The target was the Rho-binding antiterminator from Cytophagales, or possibly one domain of it. Its binding site spanned a helix, neighbouring strands and adjoining loops.

Target sequence: MNKAKPYNPINCSLYDYLEAWAVTQTPCKVTYLDAQNKEAYFTKTIVDLYIKDKVEYVKWNDGSSLRLDQLIEINGVRFWGMTC

Starting minibinder, 93 residues: SSAIRVLRRLARAKSSREFEDVVRGISVAEIEEAINSDSARELGARVFSFSEIRRQKREARMYALEAGPDGEENYEALRRLLRKIMRAKLRQQ

Modelled complex:
């Protein structure tokens, strides 16, 4: 993946899943693309969803964050590969 | 209190234009005061429907993505407030 590509917001349906999981404190089984473009995994809960400089982030219960475009799959919902 | 005033202004915003005007007229500090007020969150949970909260969160997201550095903080604080109100509303069921 080209790291210089601008951030395009994820669609509203996918974003709504994140909001619901954040509100309900549902454990999130996350597959994501790390800084070395390798698949990585964890299970954490969402404590914040925020925007900084027009990039969207999820903040986890351990204080770490991911860009929303790093997400591959959460709880069976596929995020990566959704370009529309 | 300013926390209750924030909720009243949001409840009166019935269109996207009214919502934007209300949010521009509220400081980040006022929104944060409401976030930290149990009574404001509980009142918000009683007076706002789930669909109203979801709509305002989506609008706040859209405006935060469009805003420059000067505006995004208000919408971000508001999204945190609305999320806490929704959580309080779920607990009341």
């Amino acid at each position: 993946m080209n790291k210089a590509k601008p951030y395009n917001p994820i669609n509203c349906s996918l974003y709504d899943y994140l909001e619901a999981w954040a509100v309900t404190q549902t454990p999130c089984k996350v597959t994501y693309l790390d800084a070395q473009n390798k698949e990585a995994y964890f299970t954490k809960t969402i404590v914040d969803l925020y925007i900084k400089d027009k990039v969207e982030y999820v903040k986890w219960n351990d204080g770490s964050s991911l860009r929303l475009d790093q997400l591959i799959e959460i709880n069976g919902v596929r995020f990566w590969g959704m370009t529309c | 209190s300013s926390a209750i005033r924030v909720l009243r202004r949001l409840a009166r915003a019935k269109s996207s234009r009214e919502f934007e005007d209300v949010v521009r007229g509220i400081s980040v500090a006022e929104i944060e005061e409401a976030i930290n007020s149990d009574s404001a969150r509980e009142l918000g949970a009683r007076v706002f429907s789930f669909s109203e909260i979801r709509r305002q969160k989506r609008e706040a997201r859209m405006y935060a993505l469009e805003a420059g550095p000067d505006g995004e903080e208000n919408y971000e604080a508001l999204r945190r407030l609305l999320r806490k109100i929704m959580r309080a509303k779920l607990r009341q069921q």

All structures and binding outcomes reported here were predicted by computation, and none was measured.

The site combined nonpolar and aromatic target residues (P9, Y15, V23, Y50, I51) with acidic ones (E19, D48, E56), and the binder faced it with helices 5 and 6. Each step made swaps in the incumbent, the best binder so far, and was judged against it.

## Step 1: R61M+R83Y

With R61M+R83Y, affinity was predicted to fall sharply. Binder R61 had formed a salt bridge with target E56, hydrogen-bonded to the I10 backbone and rested on Y15, while binder R83 had paired with target E19 and D48. The variant could not be placed reliably, plausibly because neither new side chain offered these acids a positive charge.

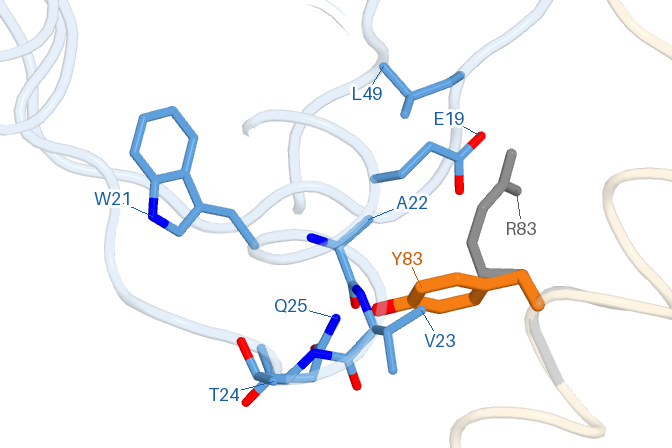
R83Y laid onto the earlier design's pose, with the old side chain gray, the new one orange and target residues, including E19, V23 and L49, blue. These views use one predicted model apiece and draw its polar contacts as dashes; some don't hold up in repeat predictions, and the text doesn't count them.

## Step 2: A64F+E76Y

Much weaker binding was computed for A64F+E76Y. Binder A64 had grazed target I51, and binder E76 had lain against target Y50 and I51, hydrogen-bonding to the latter's backbone. No dependable complex emerged. The added rings may have crowded this strand, although their effects were not separated.

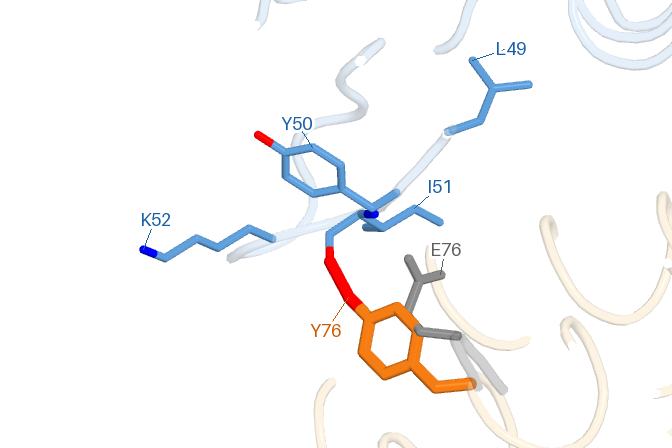
E76Y beside target L49, Y50, I51 and K52.

## Step 3: L65M+R83I

The binder bearing L65M+R83I was predicted to stick far less well than the incumbent. Binder L65 had nestled among target P9, I51, K54 and E56. Methionine kept that position nonpolar, whereas isoleucine could not replace the salt bridges of binder R83. The variant's placement was too uncertain to show new contacts.

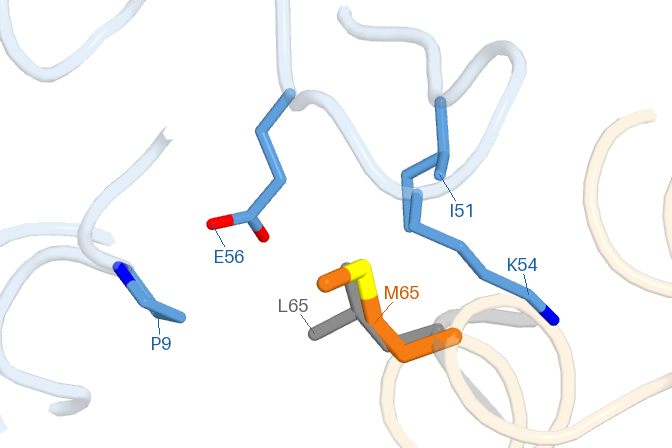
L65M among target P9, I51, K54 and E56.

## Step 4: L65I+R83K

The L65I+R83K variant was dropped, with far poorer predicted binding and no well-defined position on the target. Both swaps conserved chemical class, which suggested that shape also mattered. Isoleucine branches nearer the backbone than leucine, and lysine lacks the broad, flat group that helps arginine span neighbouring acids.

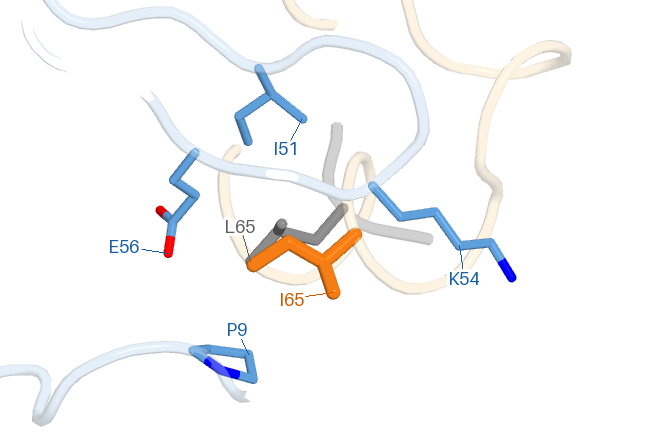
L65I with target P9, I51, K54 and E56.

## Step 5: K57V+R87N

With K57V+R87N, affinity was expected to decrease. Binder V57 touched target Y15 and E19 but lacked the lysine's salt bridge to E19. Binder R87 had hydrogen-bonded to the backbone of target A22 and V23, whereas the shorter asparagine only brushed V23. Either loss could have contributed, and new contacts from binder R58 and E72 apparently did not compensate.

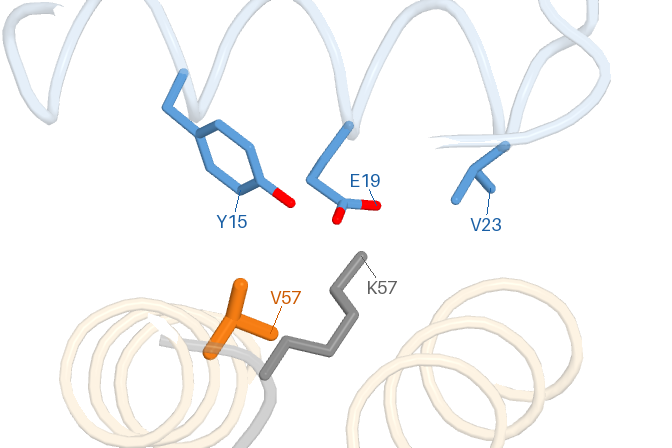
K57V near target Y15, E19 and V23.

## Step 6: E72N+R83K

The computed result for E72N+R83K was much weaker binding. Binder E72 had sat near the like charge of target D53, so a neutral amide could in principle have eased repulsion. No reliable arrangement was found, however. Disruption of the salt bridges at binder position 83 was a possible cause.

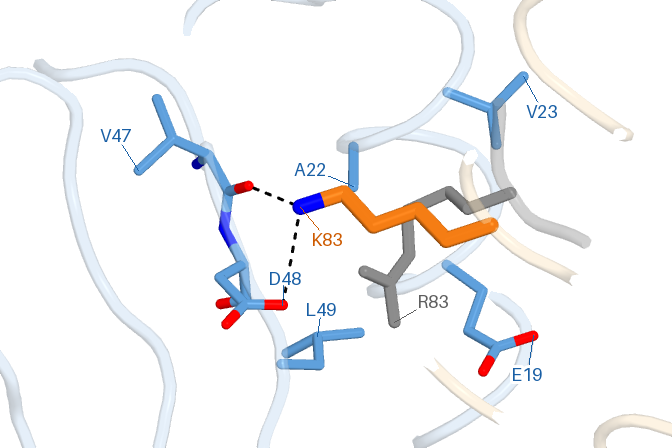
R83K near target E19, V23, D48 and L49.

## Step 7: L65D+R83K

The binder bearing L65D+R83K was modelled as holding the target far more weakly, and the starting design remained the incumbent. Aspartate put a negative charge where leucine had met nonpolar target P9 and I51 and acidic E56. The resulting geometry was unresolved. R83K had now accompanied several large losses, making it a suspect, though it had not been tested alone.

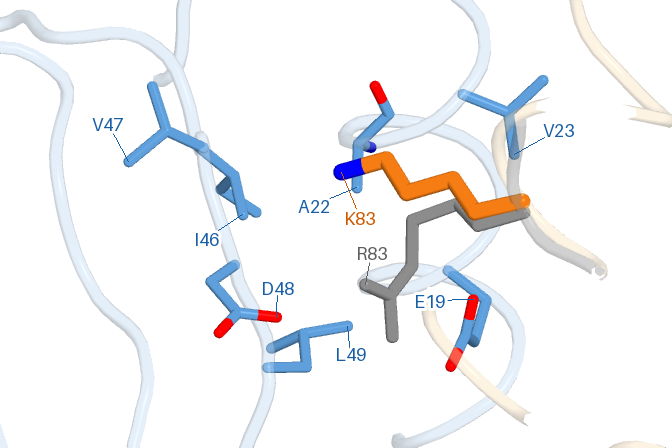
R83K laid onto the earlier design's pose, near target E19, V23, D48 and L49.

## Step 8: K57L+E66Q

The K57L+E66Q variant was kept as the new incumbent, with better predicted binding. Binder L57 still leaned on target E19 without a salt bridge, so that bridge appeared dispensable. Binder Q66, like the glutamate before it, only skimmed target K54.

Elsewhere, binder E72 gained contact with target I51 and no longer lay close to the charge of D53, while binder R83 settled against target E19. These adjustments may have contributed, but neither swap could be credited separately.

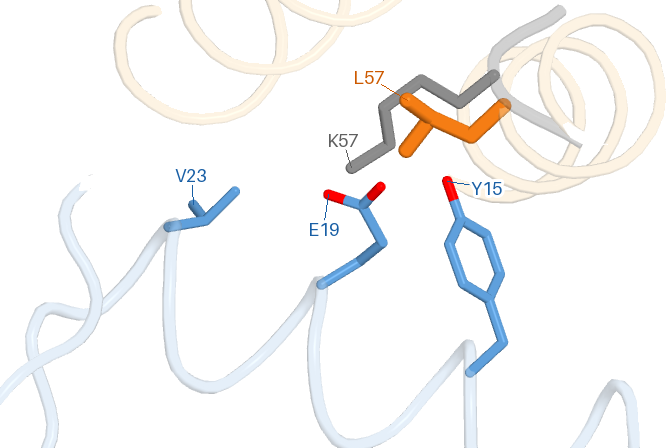
K57L near target Y15, E19 and V23.

## Step 9: Q66Y+R87V

With Q66Y+R87V, predicted affinity declined. Binder position 66 exchanged a marginal contact with target K54 for one with P9. Binder V87 sat against target V23, but its side chain could not donate the arginine's hydrogen bonds, and binder R79 lost its salt bridge to target E19. Together with step 5, this suggested a preference for a long hydrogen-bond donor at position 87.

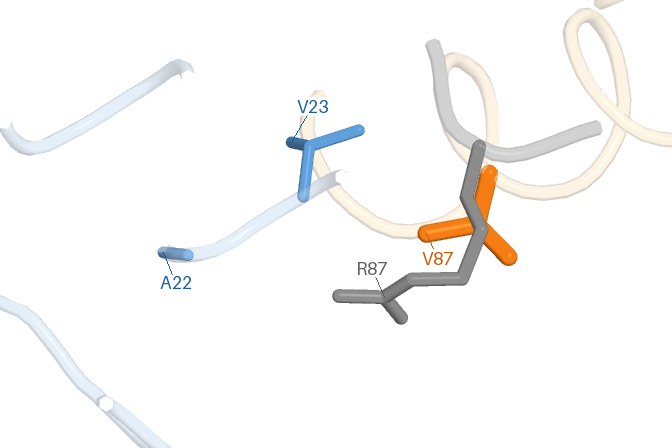
R87V beside target A22 and V23.

## Step 10: L65W+R79I

Far weaker binding was computed for L65W+R79I. Binder R79 had hydrogen-bonded to target Y15 and paired with E19, neither of which an isoleucine side chain could do. Tryptophan may also have been too large for the space binder L65 had filled. Without a trustworthy complex, both explanations remained inferences.

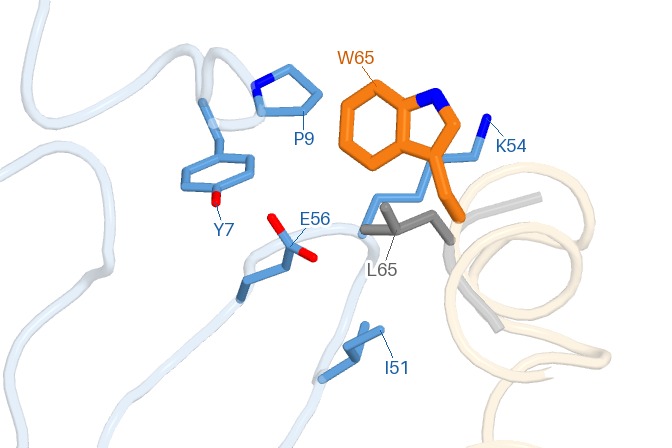
L65W among target Y7, P9, I51, K54 and E56.

## Step 11: L57A+R61V

The binder bearing L57A+R61V was predicted to stick much worse than the incumbent, and its placement was uncertain. Alanine offered target E19 less surface than leucine had. Valine could not reproduce the polar links from binder R61 to target I10 and E56. As in step 1, removing this arginine coincided with a large loss.

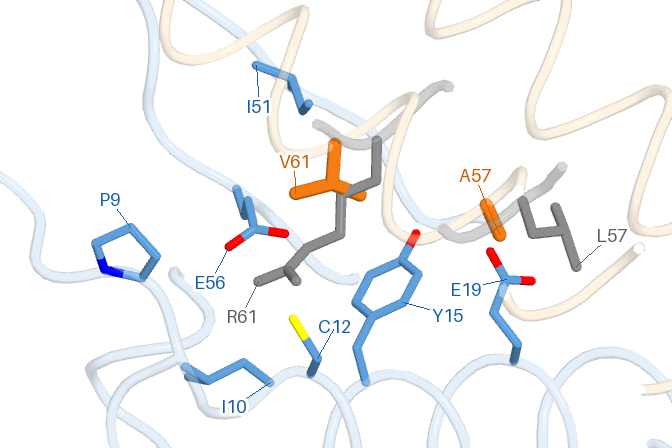
R61V and L57A with target residues including I10, Y15, E19 and E56.

## Step 12: E76N+M86L

The E76N+M86L variant was retained for its tighter predicted binding and became the incumbent. Binder N76 kept the contact with target Y50 and the hydrogen bond to the I51 backbone, while binder L86 covered target V23 as methionine had.

Binder A64 now packed against target I51, and binder E72 against target K52, although it again approached the charge of D53. Removing a negative charge facing an acidic site may have helped, as may the less flexible leucine, but the two were not isolated.

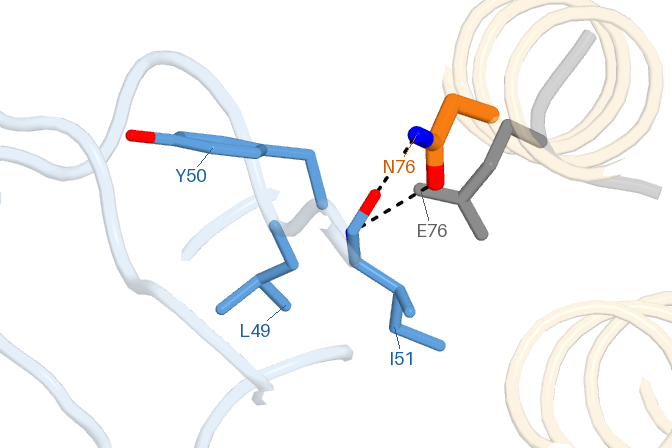
E76N beside target L49, Y50 and I51.

## Step 13: L43E+K84R

With L43E+K84R, affinity was expected to stay about level, and the incumbent stood. Neither binder position 43 in helix 4 nor position 84 in helix 6 made lasting contact with the target before or after, consistent with the lack of effect.

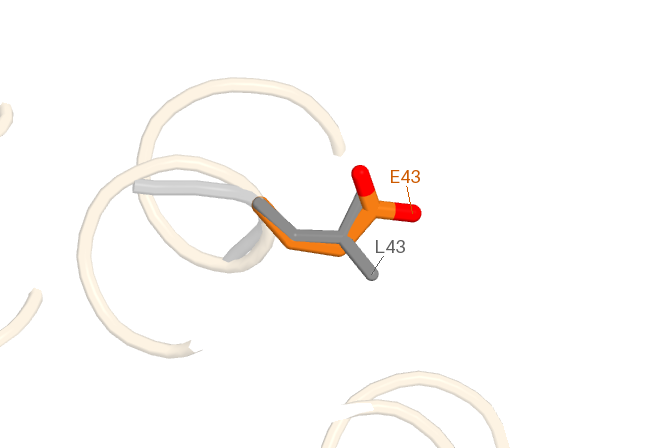
L43E, with no target residue close enough to be drawn.

## Step 14: I4R+Y75A

Essentially unaltered binding was computed for I4R+Y75A, which was not adopted. Binder positions 4 in helix 1 and 75 in helix 6 lacked persistent target contacts in either design, which probably explained why such large chemical changes mattered so little.

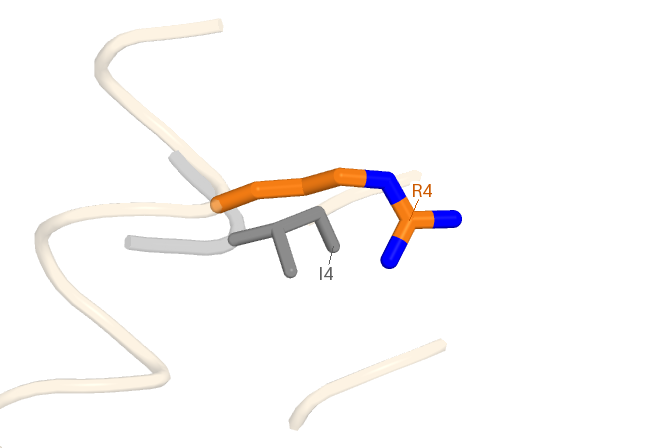
I4R, with no target residue within drawing range.

## Step 15: A64L+R80N

The binder bearing A64L+R80N was predicted to stick less well than the incumbent. Binder L64 met target I51, as alanine already had. Binder R80 had formed a salt bridge with target D48, whereas asparagine made no sustained contact. That loss offered one explanation, although hydrogen bonds from binder L65 to target K54 and from binder R87 to target A22 also disappeared, and R87 gained one to target T24.

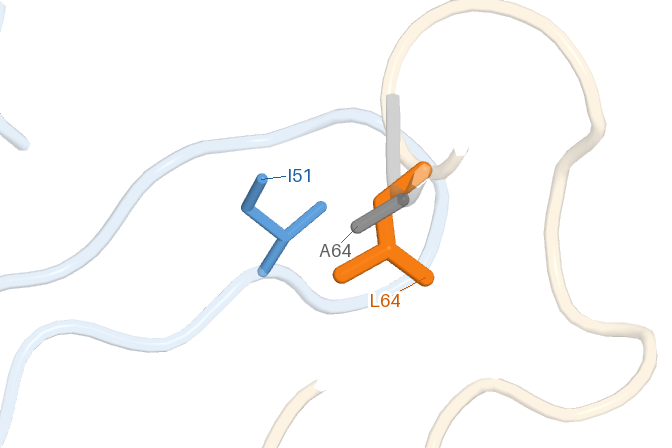
A64L beside target I51.

## Step 16: A64R+L86R

The A64R+L86R variant was discarded for poorer predicted binding. The new arginines still touched target I51 and V23, respectively, but brought charge to nonpolar surfaces. The backbone hydrogen bonds from binder L65 and Q66 to target K54 were lost. The L65 bond had also vanished in step 15, suggesting that bulk at binder position 64 disturbed the adjacent backbone.

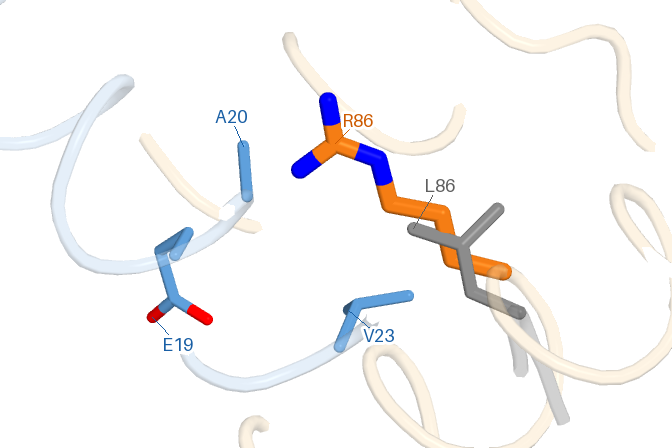
L86R near target E19, A20 and V23.

## Step 17: L65M+R83H

With L65M+R83H, predicted affinity stayed about the same, and the incumbent was unchanged. Binder M65 kept contact with target I51 and E56 and its backbone bond to K54, and reached Y7 in place of P9. Binder H83 gave up the salt bridges but hydrogen-bonded to target E19 and still touched V23.

Arginine was therefore not indispensable at position 83 in this design. The contrast with step 3 may have reflected histidine's polarity or support from binder R80 at target D48, since the incumbents also differed.

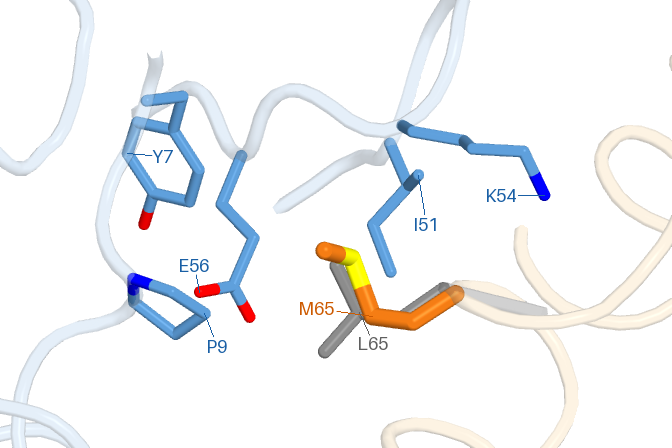
L65M among target Y7, P9, I51, K54 and E56.

## Final design

The best design came from step 12 and carried K57L+E66Q+E76N+M86L. It was predicted to bind far better than the starting design.

Final sequence: SSAIRVLRRLARAKSSREFEDVVRGISVAEIEEAINSDSARELGARVFSFSEIRRQLREARMYALQAGPDGEENYNALRRLLRKILRAKLRQQ

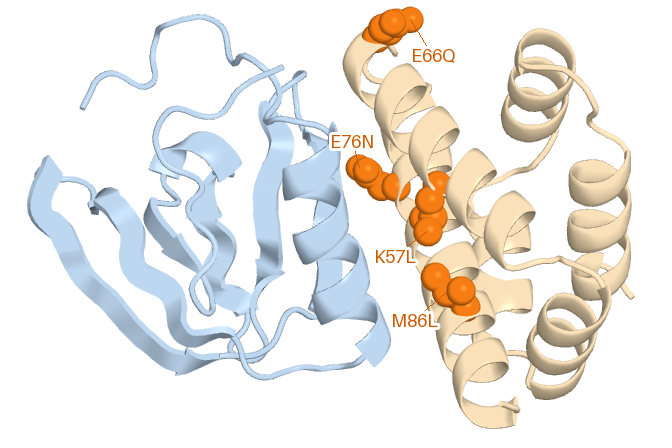
The final complex, with the target pale blue, the binder pale orange and side chains that differ from the start as orange spheres.

## What the target favored

Because swaps came in pairs, preferences at single positions were inferred. The predictions favored binder arginines facing the target's acids: R61 at E56, R79 at E19, R80 at D48, and R83 between E19 and D48. Binder R87 added hydrogen bonds to the backbone near the end of the target helix. Every variant replacing one of these fared worse, except that with histidine at 83 alongside L65M.

Around them, the predictions favored small alanine at binder position 64 against target I51, leucine or methionine at position 65, and leucine at position 86 over target V23. Neutral side chains suited binder positions 57, 66 and 76, with N76 and the backbone of Q66 hydrogen-bonding to the target. The changes to avoid were shortening the interface arginines, even to lysine at 83, adding bulk at 64, introducing large rings at 65 or 76, and placing charge at 64, 65 or 86. Swaps away from the interface brought no predicted gain.